Mutating a helical minibinder against flagellar FliJ

The target is FliJ from Bacillaceae, a helical protein of the bacterial flagellar export apparatus. Its binding site is a long strip across two helices, where aromatic and aliphatic side chains lie among charged and polar ones.

The target sequence, which may be only part of the protein: MKFTYKFEKVLEIREKEKQEAIVSYQKSVDQFSKVAEKLYHLLKQKEIFEADQQEKIQEGISIQAIQLNQYYLSKLNREIDQCQKEVIIARTNMQREEKQLLEKNIEVKKLEILKEKEFERFLQFLNDEDGKMTDEISMQIVAREKTV

The starting binder, 94 residues long: ELAEEEEIERELYENEAEDLAASAESSSEKSSSRDSDRINKLWNAFDDRLLKRSQARKGRKGKSGESSSELIKLIAALIRFAPSQFAELLRALA

Computed backbone of the complex, before any changes:
């Protein structure tokens, strides 16, 4: 007798869907890393600029230099704000892809567990048939002893 | 026949879903990897900092203070650990 699982083709489909979700999650991680690195550099540029400004203010600077520095900082802040929006989107997408991957994995695991249970039932059926055959032979031996 | 198979599958799904979800959740929580706990703490801190920063810009010009310095450190840490988190997730799924 040969074991066959009723939902084997469904299991194969779910495994493929899981593999697609793995690839999609990996892409979302790569996208997050890209935009996060951009935000890191922009925030670092701002930190350095503000520290330099603080030194120059204590030493005294012209009104024209103050205005130019305010303009630069305003432009940098706009770039930071835009990049932060991109990071939030990338982080949200990463979380969504992680959840989808976990869901696909649970679907595969459920079918794998059901398949394992069906295989155990199949083995138990085979053991029962072996025991039934043994019992039939023993009954035939007893019946022959009665007649002889 | 198709309706019977769908009902049987639905019943199996419902009966096993709670056990499987409990097993998956328990495995995730019982991850003895200290790196997994540290990565989750980093993500929580990062998400919290992003939320606070977004809220400060939307409603109030309150002092978000020195959150830029902390955010810089968190970003650097997460960039270093992002590939590690992917590997950890795959191990948890195995």
């Amino acid at each position: 007798m040969k074991f066959t699982y009723k939902f084997e083709k469904v299991l194969e489909i779910r495994e493929k869907e899981k593999q697609e979700a793995i690839v999609s999650y990996q892409k979302s991680v790569d996208q997050f890393s890209k935009v996060a690195e951009k935000l890191y550099h922009l925030l670092k540029q701002k930190e350095i600029f503000e520290a330099d400004q603080q030194e120059k203010i204590q030493e005294g600077i012209s009104i024209q230099a103050i205005q130019l520095n305010q303009y630069y900082l305003s432009k940098l802040n706009r770039e930071i704000d835009q990049c932060q929006k991109e990071v939030i989107i990338a982080r949200t997408n990463m979380q969504r892809e992680e959840k989808q991957l976990l869901e696909k994995n649970i679907e595969v695991k459920k079918l794998e567990i059901l398949k394992e249970k069906e295989f155990e039932r199949f083995l138990q059926f085979l053991n029962d048939e072996d025991g039934k055959m043994t019992d039939e032979i023993s009954m035939q031996i007893v019946a022959r002893e009665k007649t002889v | 026949e198709l309706a019977e198979e769908e009902e049987i599958e639905r019943e199996l799904y419902e009966n096993e879903a709670e056990d499987l979800a409990a097993s998956a959740e328990s495995s995730s929580e019982k991850s003895s990897s200290r790196d997994s706990d540290r990565i989750n703490k980093l993500w929580n801190a990062f998400d919290d900092r992003l939320l606070k920063r977004s809220q400060a810009r939307k409603g109030r010009k309150g002092k978000s203070g020195e959150s830029s310095s902390e955010l810089i450190k968190l970003i650097a840490a997460l960039i270093r650990f992002a590939p590690s988190q992917f590997a950890e997730l795959l191990r948890a799924l195995a």

Every structure and every change in binding described here comes from a computational prediction, not from a laboratory measurement.

The starting binder leans mainly on its third and fourth helices. On helix 3, Trp43 and Phe46 meet target Phe32, while Asp47 and Arg57 form salt bridges. Helix 4 lays a row of nonpolar side chains along the site. Each step makes a pair of mutations in the parent, the best design so far, so an outcome belongs to the pair.

Step 1 makes Asp47→Ser and Arg57→Ser on helix 3, where Asp47 pairs with target Arg91 and Arg57 with target Asp81. The substitutions sharply reduce predicted affinity, and the variant has no reliable placement on FliJ. Serine is short and uncharged, so the likely cost is the loss of one or both salt bridges.

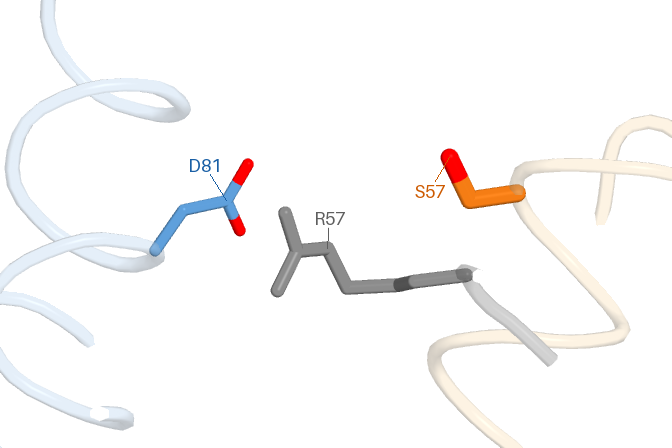
Arg57→Ser overlaid on the parent's pose near target Asp81, with the old side chain gray, the new one orange and the target residue blue. The close-ups each come from a single predicted structure, whose polar contacts are dashed; the text follows the consensus of the predictions, so the two can differ.

Step 2 makes Ala76→Tyr and Gln85→Lys on helix 4. Ala76 rests against target Tyr40, and Gln85 has no lasting contact. Judged against the parent, the pair confers diminished binding in the model. Tyr76 still meets Tyr40, and Lys85 finds no steady partner. The ring may be too bulky for a spot that a methyl group already fills, though the added charge could also matter.

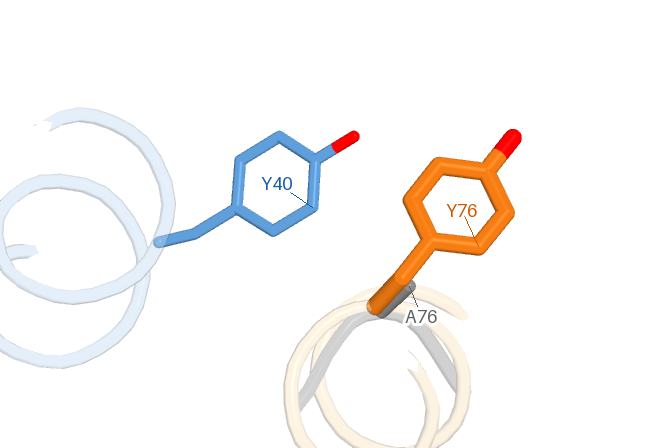
Ala76→Tyr beside target Tyr40.

Step 3 combines Leu20→Ile on helix 2 with Asp47→Ile. Leu20 touches target Ile113, and Asp47 pairs with target Arg91. I'd call this a predicted loser by a wide margin. No dependable pose emerges. As in step 1, the carboxylate facing Arg91 is gone, which suggests that the charge pair matters without proving it.

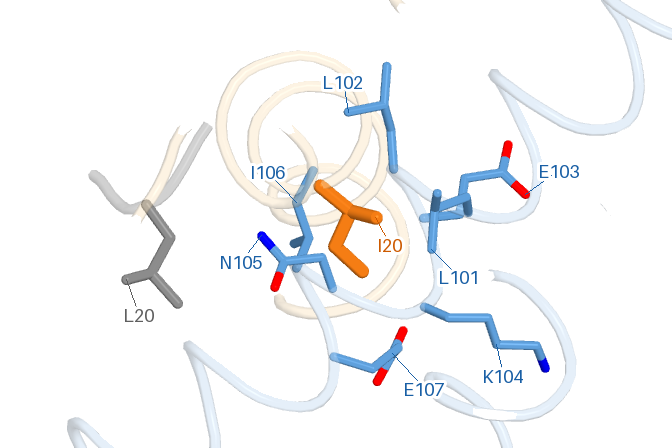
Leu20→Ile overlaid on the parent's pose, with target residues Leu101 through Glu107.

Step 4 makes Phe46→Tyr and Arg53→Lys on helix 3. Phe46 lies against target Phe32 and Val87, while Arg53 hydrogen-bonds to target Gln84 and sits near the like charge of target Lys46. The variant is predicted to bind far less tightly than the parent, and its position is uncertain. Both changes look conservative, but tyrosine may push a hydroxyl into a nonpolar patch, and lysine may not reproduce arginine's reach and hydrogen bonding.

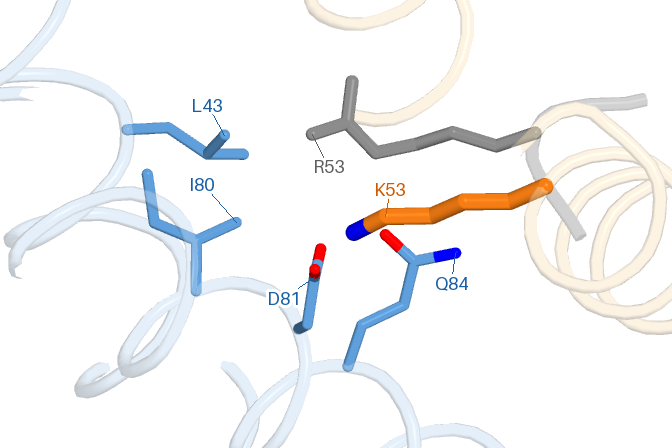
Arg53→Lys overlaid on the parent's pose, with target Leu43, Ile80, Asp81 and Gln84.

Step 5 places Ile72→Phe and Leu93→Phe at opposite ends of helix 4. Ile72 sits among target Tyr40, Leu43 and Glu47, and Leu93 meets target Leu101 and Asn105. The binder bearing both is expected to stick far worse than the parent. There is no trustworthy complex to inspect, but rigid rings plausibly fit poorly in one or both of these aliphatic positions.

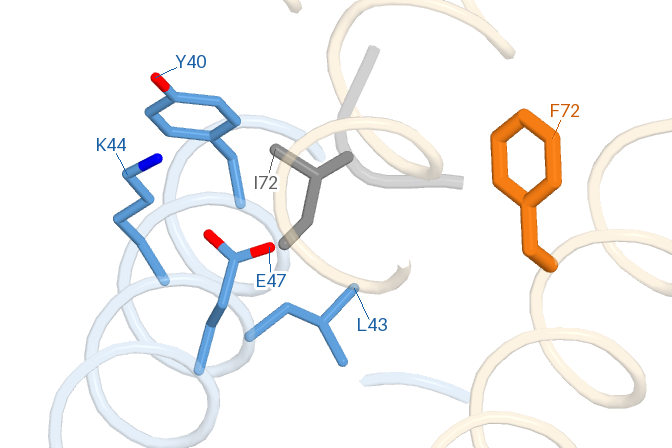
Ile72→Phe overlaid on the parent's pose, with target Tyr40, Leu43, Lys44 and Glu47.

Step 6 makes Ala76→Leu and Phe86→Leu, at helix 4 positions that touch target Tyr40 and Tyr25, respectively. The computed verdict is reduced binding. Leu76 only grazes Tyr40, while Leu86 keeps Tyr25 and adds target Gln26. A larger residue at 76 again gains no new partner, and giving up the ring at 86 may cost some packing too.

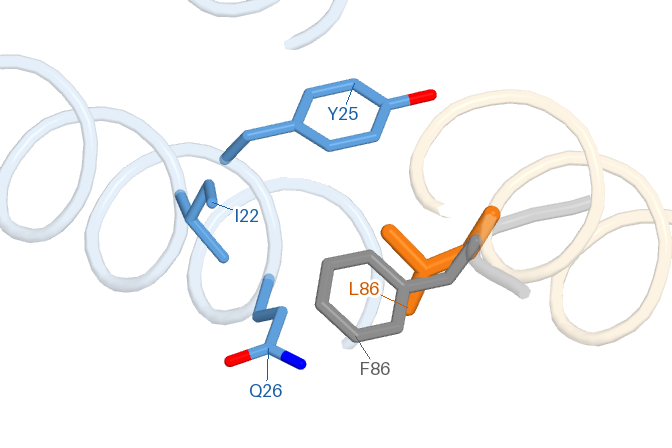
Phe86→Leu with target Ile22, Tyr25 and Gln26.

Step 7 pairs Glu9→Asp on helix 1 with Leu71→Gln on helix 4. Glu9 has no stable contact, whereas Leu71 rests on target Leu43. The substitutions greatly reduce modelled affinity and leave the pose unresolved. The likelier cause is Gln71, since a polar amide is a poor partner for a leucine side chain.

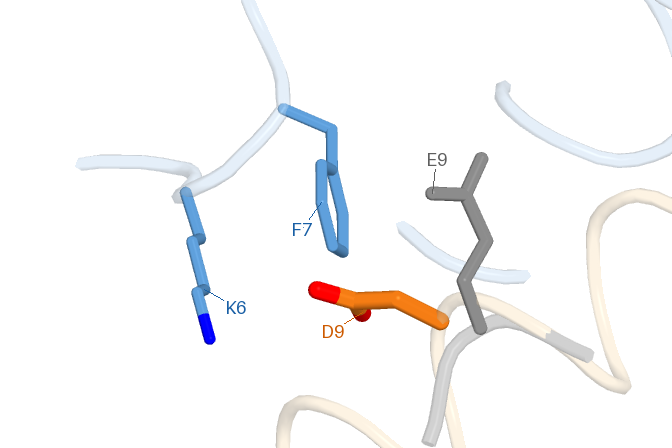
Glu9→Asp overlaid on the parent's pose, with target Lys6 and Phe7.

Step 8 makes Ile72→Val and Ala82→Ser on helix 4. Ile72 contacts target Tyr40, Leu43 and Glu47, and Ala82 has no consistent partner. Against the parent, the pair confers much weaker predicted binding, with no convincing pose. Valine is one carbon smaller and may leave a gap, while serine favors a helix less than alanine does. Either could contribute.

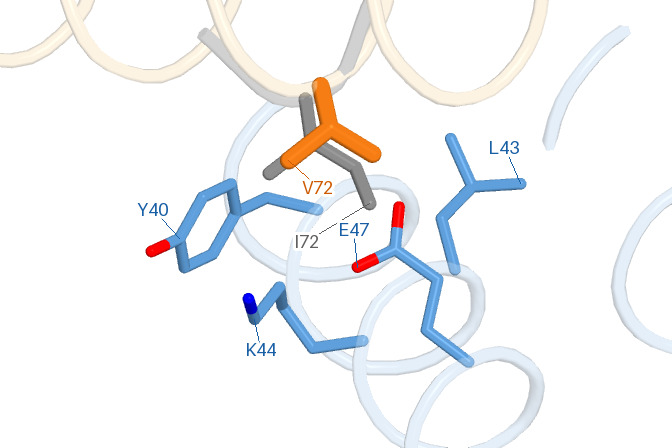
Ile72→Val with target Tyr40, Leu43, Lys44 and Glu47.

Step 9 makes Leu71→His and Ile79→Val on the same helix. Leu71 touches target Leu43, and Ile79 lies over target Ala36 and Glu37. On the prediction, I'd call this a heavy loser. The binder cannot be placed with confidence. Position 71 has again become more polar, and trimming position 79 may thin the nonpolar face further.

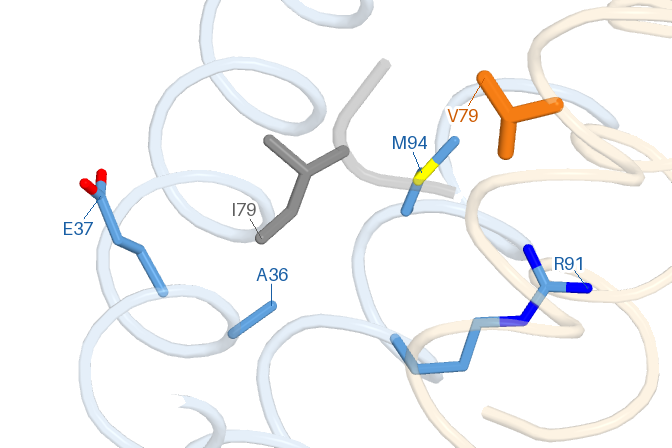
Ile79→Val overlaid on the parent's pose, with target Ala36, Glu37, Arg91 and Met94.

Step 10 combines Arg57→Ile with Leu71→Gln, changing partners of target Asp81 and Leu43, respectively. The complex is predicted to be far weaker than the parent's, and its geometry is unsettled. Every variant with a polar residue at 71 has fared very badly, which points to a need for hydrophobic contact there, although the missing charge at 57 could also explain this result.

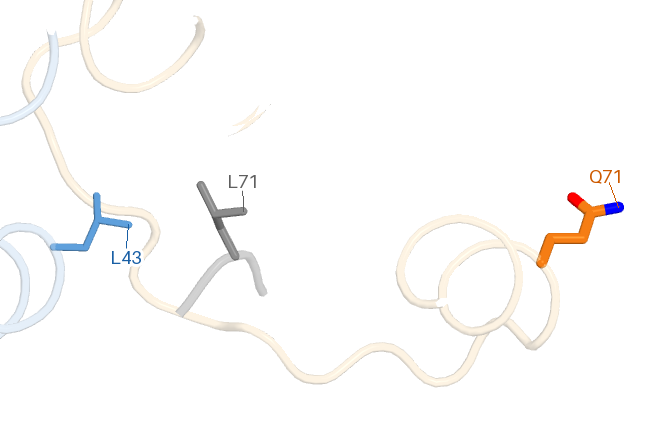
Leu71→Gln overlaid on the parent's pose beside target Leu43.

Step 11 makes Leu20→Ala and Ser68→Val. Leu20 touches target Ile113, and Ser68, near the start of helix 4, just brushes target Leu43. The binder bearing both is predicted to stick better than the parent. Ala20 has no steady contact, while Val68 settles against target Leu43 and Lys46. The pose shifts: binder Arg53 gains packing with target Ile80 and a salt bridge to Asp81, and binder Leu50 leaves target Ile88 but gains a backbone hydrogen bond to Gln84. Valine plausibly extends the nonpolar face of helix 4, though releasing helix 2 may also help the binder settle. This variant becomes the parent.

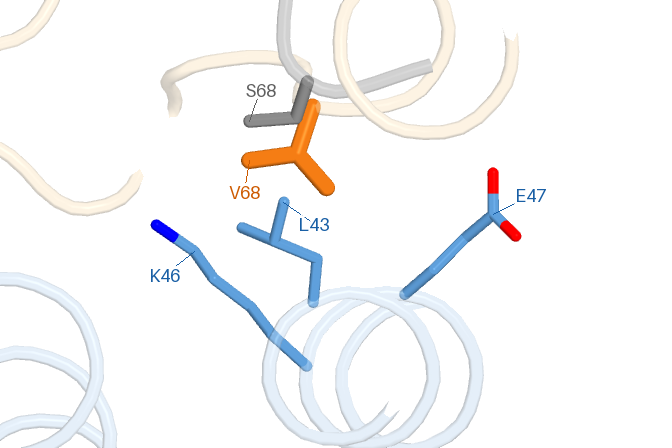
Ser68→Val with target Leu43, Lys46 and Glu47.

Step 12 makes Ser54→Thr on helix 3 and Leu90→Ile on helix 4. Ser54 skims target Gln84, and Leu90 meets target Ile22. The verdict is essentially unchanged predicted binding. Thr54 hydrogen-bonds to Gln84, and Ile90 reaches target Tyr25 as well as Ile22. The contacts do not explain why these additions bring no gain, and neither mutation is kept.

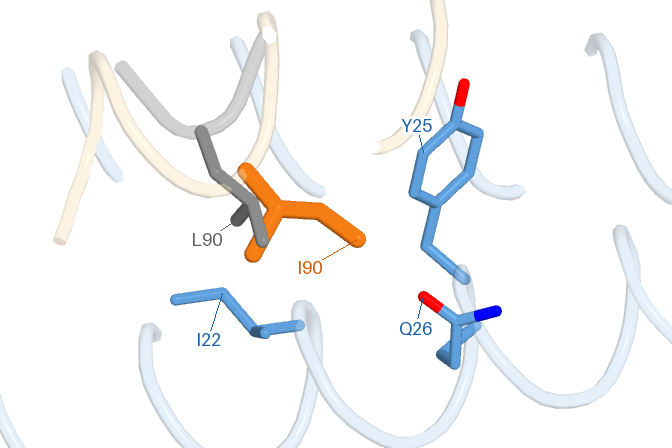
Leu90→Ile with target Ile22, Tyr25 and Gln26.

Step 13 changes neighbors on helix 3 with Phe46→Ile and Asp47→Tyr. Phe46 contacts target Phe32 and Val87, and Asp47 pairs with target Arg91. The substitutions strongly reduce computed affinity, leaving no reliable pose. Removing an aromatic contact and a salt bridge side by side probably undermines this helix's hold, in keeping with the earlier changes at both positions.

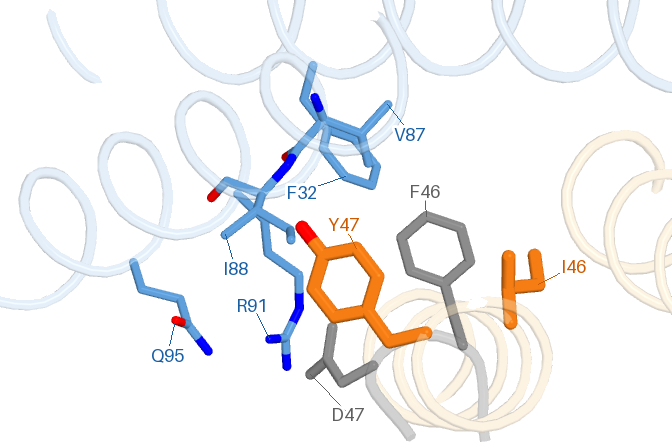
Asp47→Tyr and Phe46→Ile with target Phe32, Val87, Ile88, Arg91 and Gln95.

Step 14 makes Ser54→Tyr and Ile72→Trp. Ser54 lightly touches target Gln84, and Ile72 now nestles among target Tyr40, Leu43, Lys44 and Glu47. Judged against the parent, the pair confers greatly diminished binding in the model, and no clear complex forms. Either ring could crowd the interface. Variants with Phe, Val and Trp at 72 have all done poorly, which suggests a close fit for isoleucine, though none was tested alone.

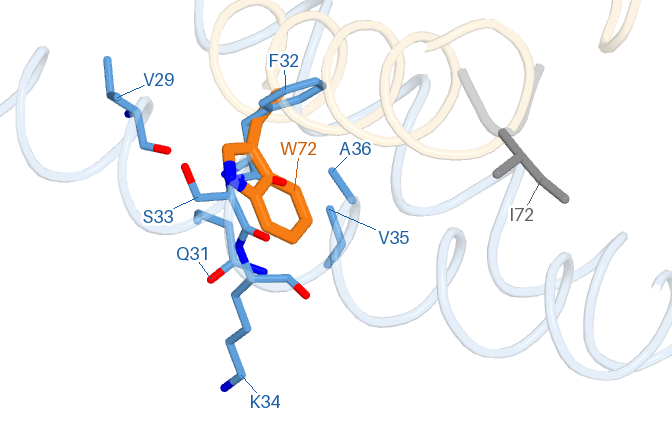
Ile72→Trp overlaid on the parent's pose, with target Val29 and Gln31 through Ala36.

Step 15 makes Ile79→Trp and Ala82→Leu in the middle of helix 4. Ile79 covers target Ala36 and Glu37, and Ala82 now grazes target Val29 and Ser33. I'd call the pair neutral for predicted binding. Trp79 meets target Ser33 and Glu37, and Leu82 meets target Val29, Phe32 and Ser33, but binder Phe86 loses its contact with Val29. This stretch seems to have room for bulk, with gains and losses perhaps cancelling. The parent stays.

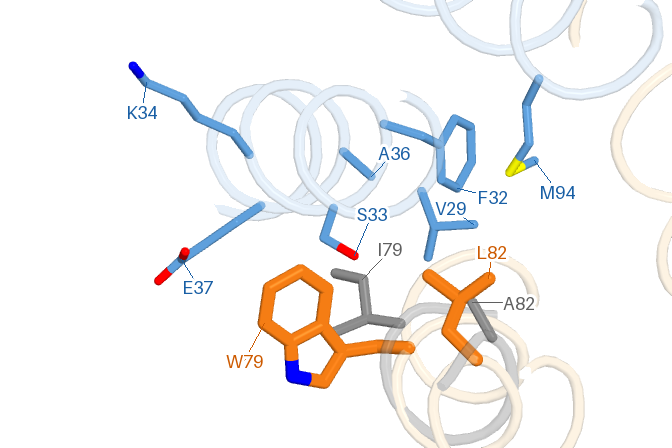
Ile79→Trp and Ala82→Leu with target residues including Val29, Phe32, Ser33, Ala36 and Glu37.

Step 16 makes Leu89→Ile and Leu93→Val near the end of helix 4. Leu89 touches target Tyr25 and Leu101. Leu93 touches target Leu101 and Asn105, and its backbone hydrogen-bonds to target Lys18. The variant is predicted to bind more tightly than the parent. Ile89 keeps Tyr25 and trades Leu101 for target Glu98, while Val93 retains the old contacts and adds target Ile22. Binder Leu90 gains Tyr25 as binder Phe86 loses it, and binder Arg53 and Ile79 let go of target Ile80 and Ala36, respectively. Side chains that branch close to the backbone may seat this end more snugly, but the contacts are mixed and neither mutation can take sole credit. Both are carried forward.

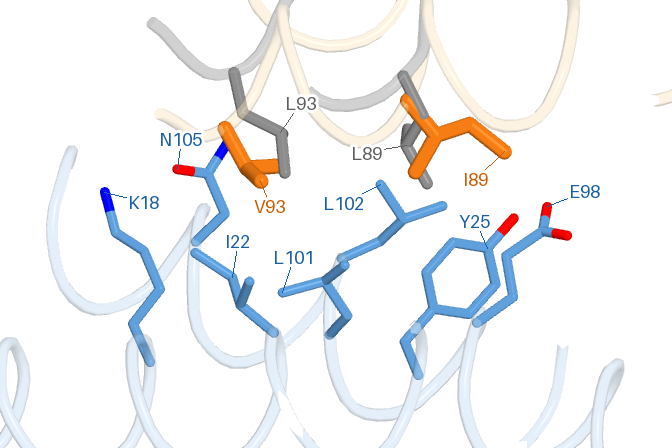
Leu93→Val and Leu89→Ile with target Lys18, Ile22, Tyr25, Glu98, Leu101, Leu102 and Asn105.

Step 17 makes Glu66→Leu in the loop before helix 4 and Ala92→Lys near that helix's end. Glu66 forms a salt bridge with target Lys46, and Ala92 brushes target Asn105. The binder bearing both is expected to stick worse than the parent. Leu66 has no lasting contact, and Lys92 still only skims Asn105. The pose shifts, with binder Ile79 regaining target Ala36 and binder Leu50 losing its hydrogen bond to target Gln84. The lost salt bridge is the likeliest cost, and the pair is dropped.

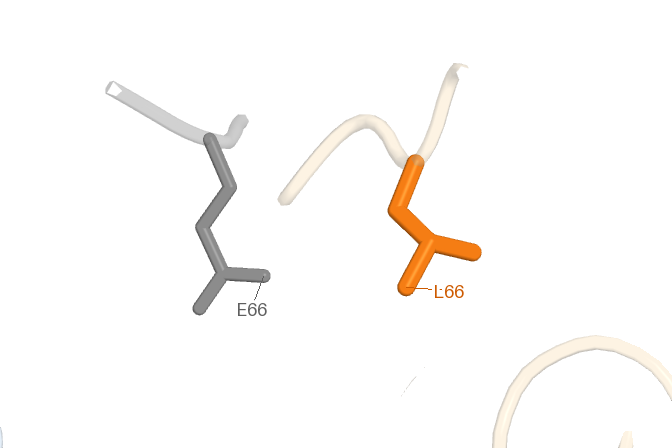
Glu66→Leu with the parent overlaid on the new pose and no target residue near enough to draw.

The best design is the one from step 16, carrying Leu20→Ala, Ser68→Val, Leu89→Ile and Leu93→Val. It is predicted to bind far better than the starting binder, and its interface is modelled with confidence.

Its sequence: ELAEEEEIERELYENEAEDAAASAESSSEKSSSRDSDRINKLWNAFDDRLLKRSQARKGRKGKSGESVSELIKLIAALIRFAPSQFAEILRAVA

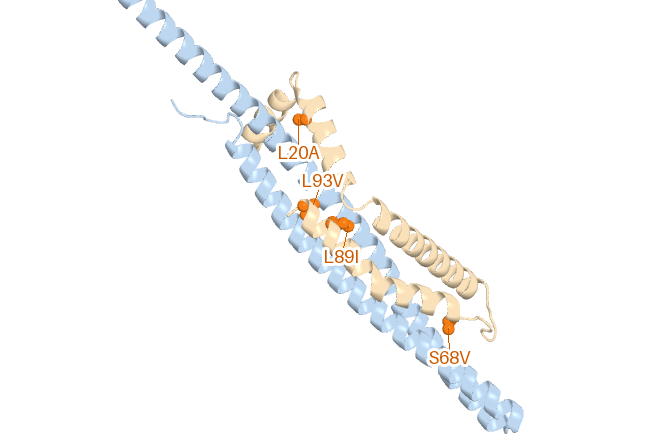
The whole final complex, with the target pale blue, the binder pale orange and the side chains that differ from the start as orange spheres.

The predictions favor a binder that meets FliJ with two chemically different helices. Helix 3 combines rings and charges: Trp43 and Phe46 lie against target Phe32, acidic Asp47 faces target Arg91, Leu50 covers target Gln84 and Ile88, and Arg53 and Arg57 pair with target Asp81. In the following loop, an acidic residue at 66 suits target Lys46.

On helix 4, they favor a continuous, closely sized nonpolar face. Binder Val68, Leu71, Ile72, Ile75 and a small Ala76 cover the patch around target Tyr40 and Leu43. Binder Phe86 meets target Val29 and Met94, and the aliphatic Ile89, Leu90 and Val93 cover the region of target Ile22, Tyr25 and Leu101. Extra bulk at binder positions 79 and 82 is tolerated without benefit, and the contact made by Leu20 appears dispensable.

With the caution that every mutation came with a partner, the predictions argue against removing the binder's charges at 47, 57 or 66, replacing Phe46, making position 71 polar, resizing Ile72 or enlarging Ala76.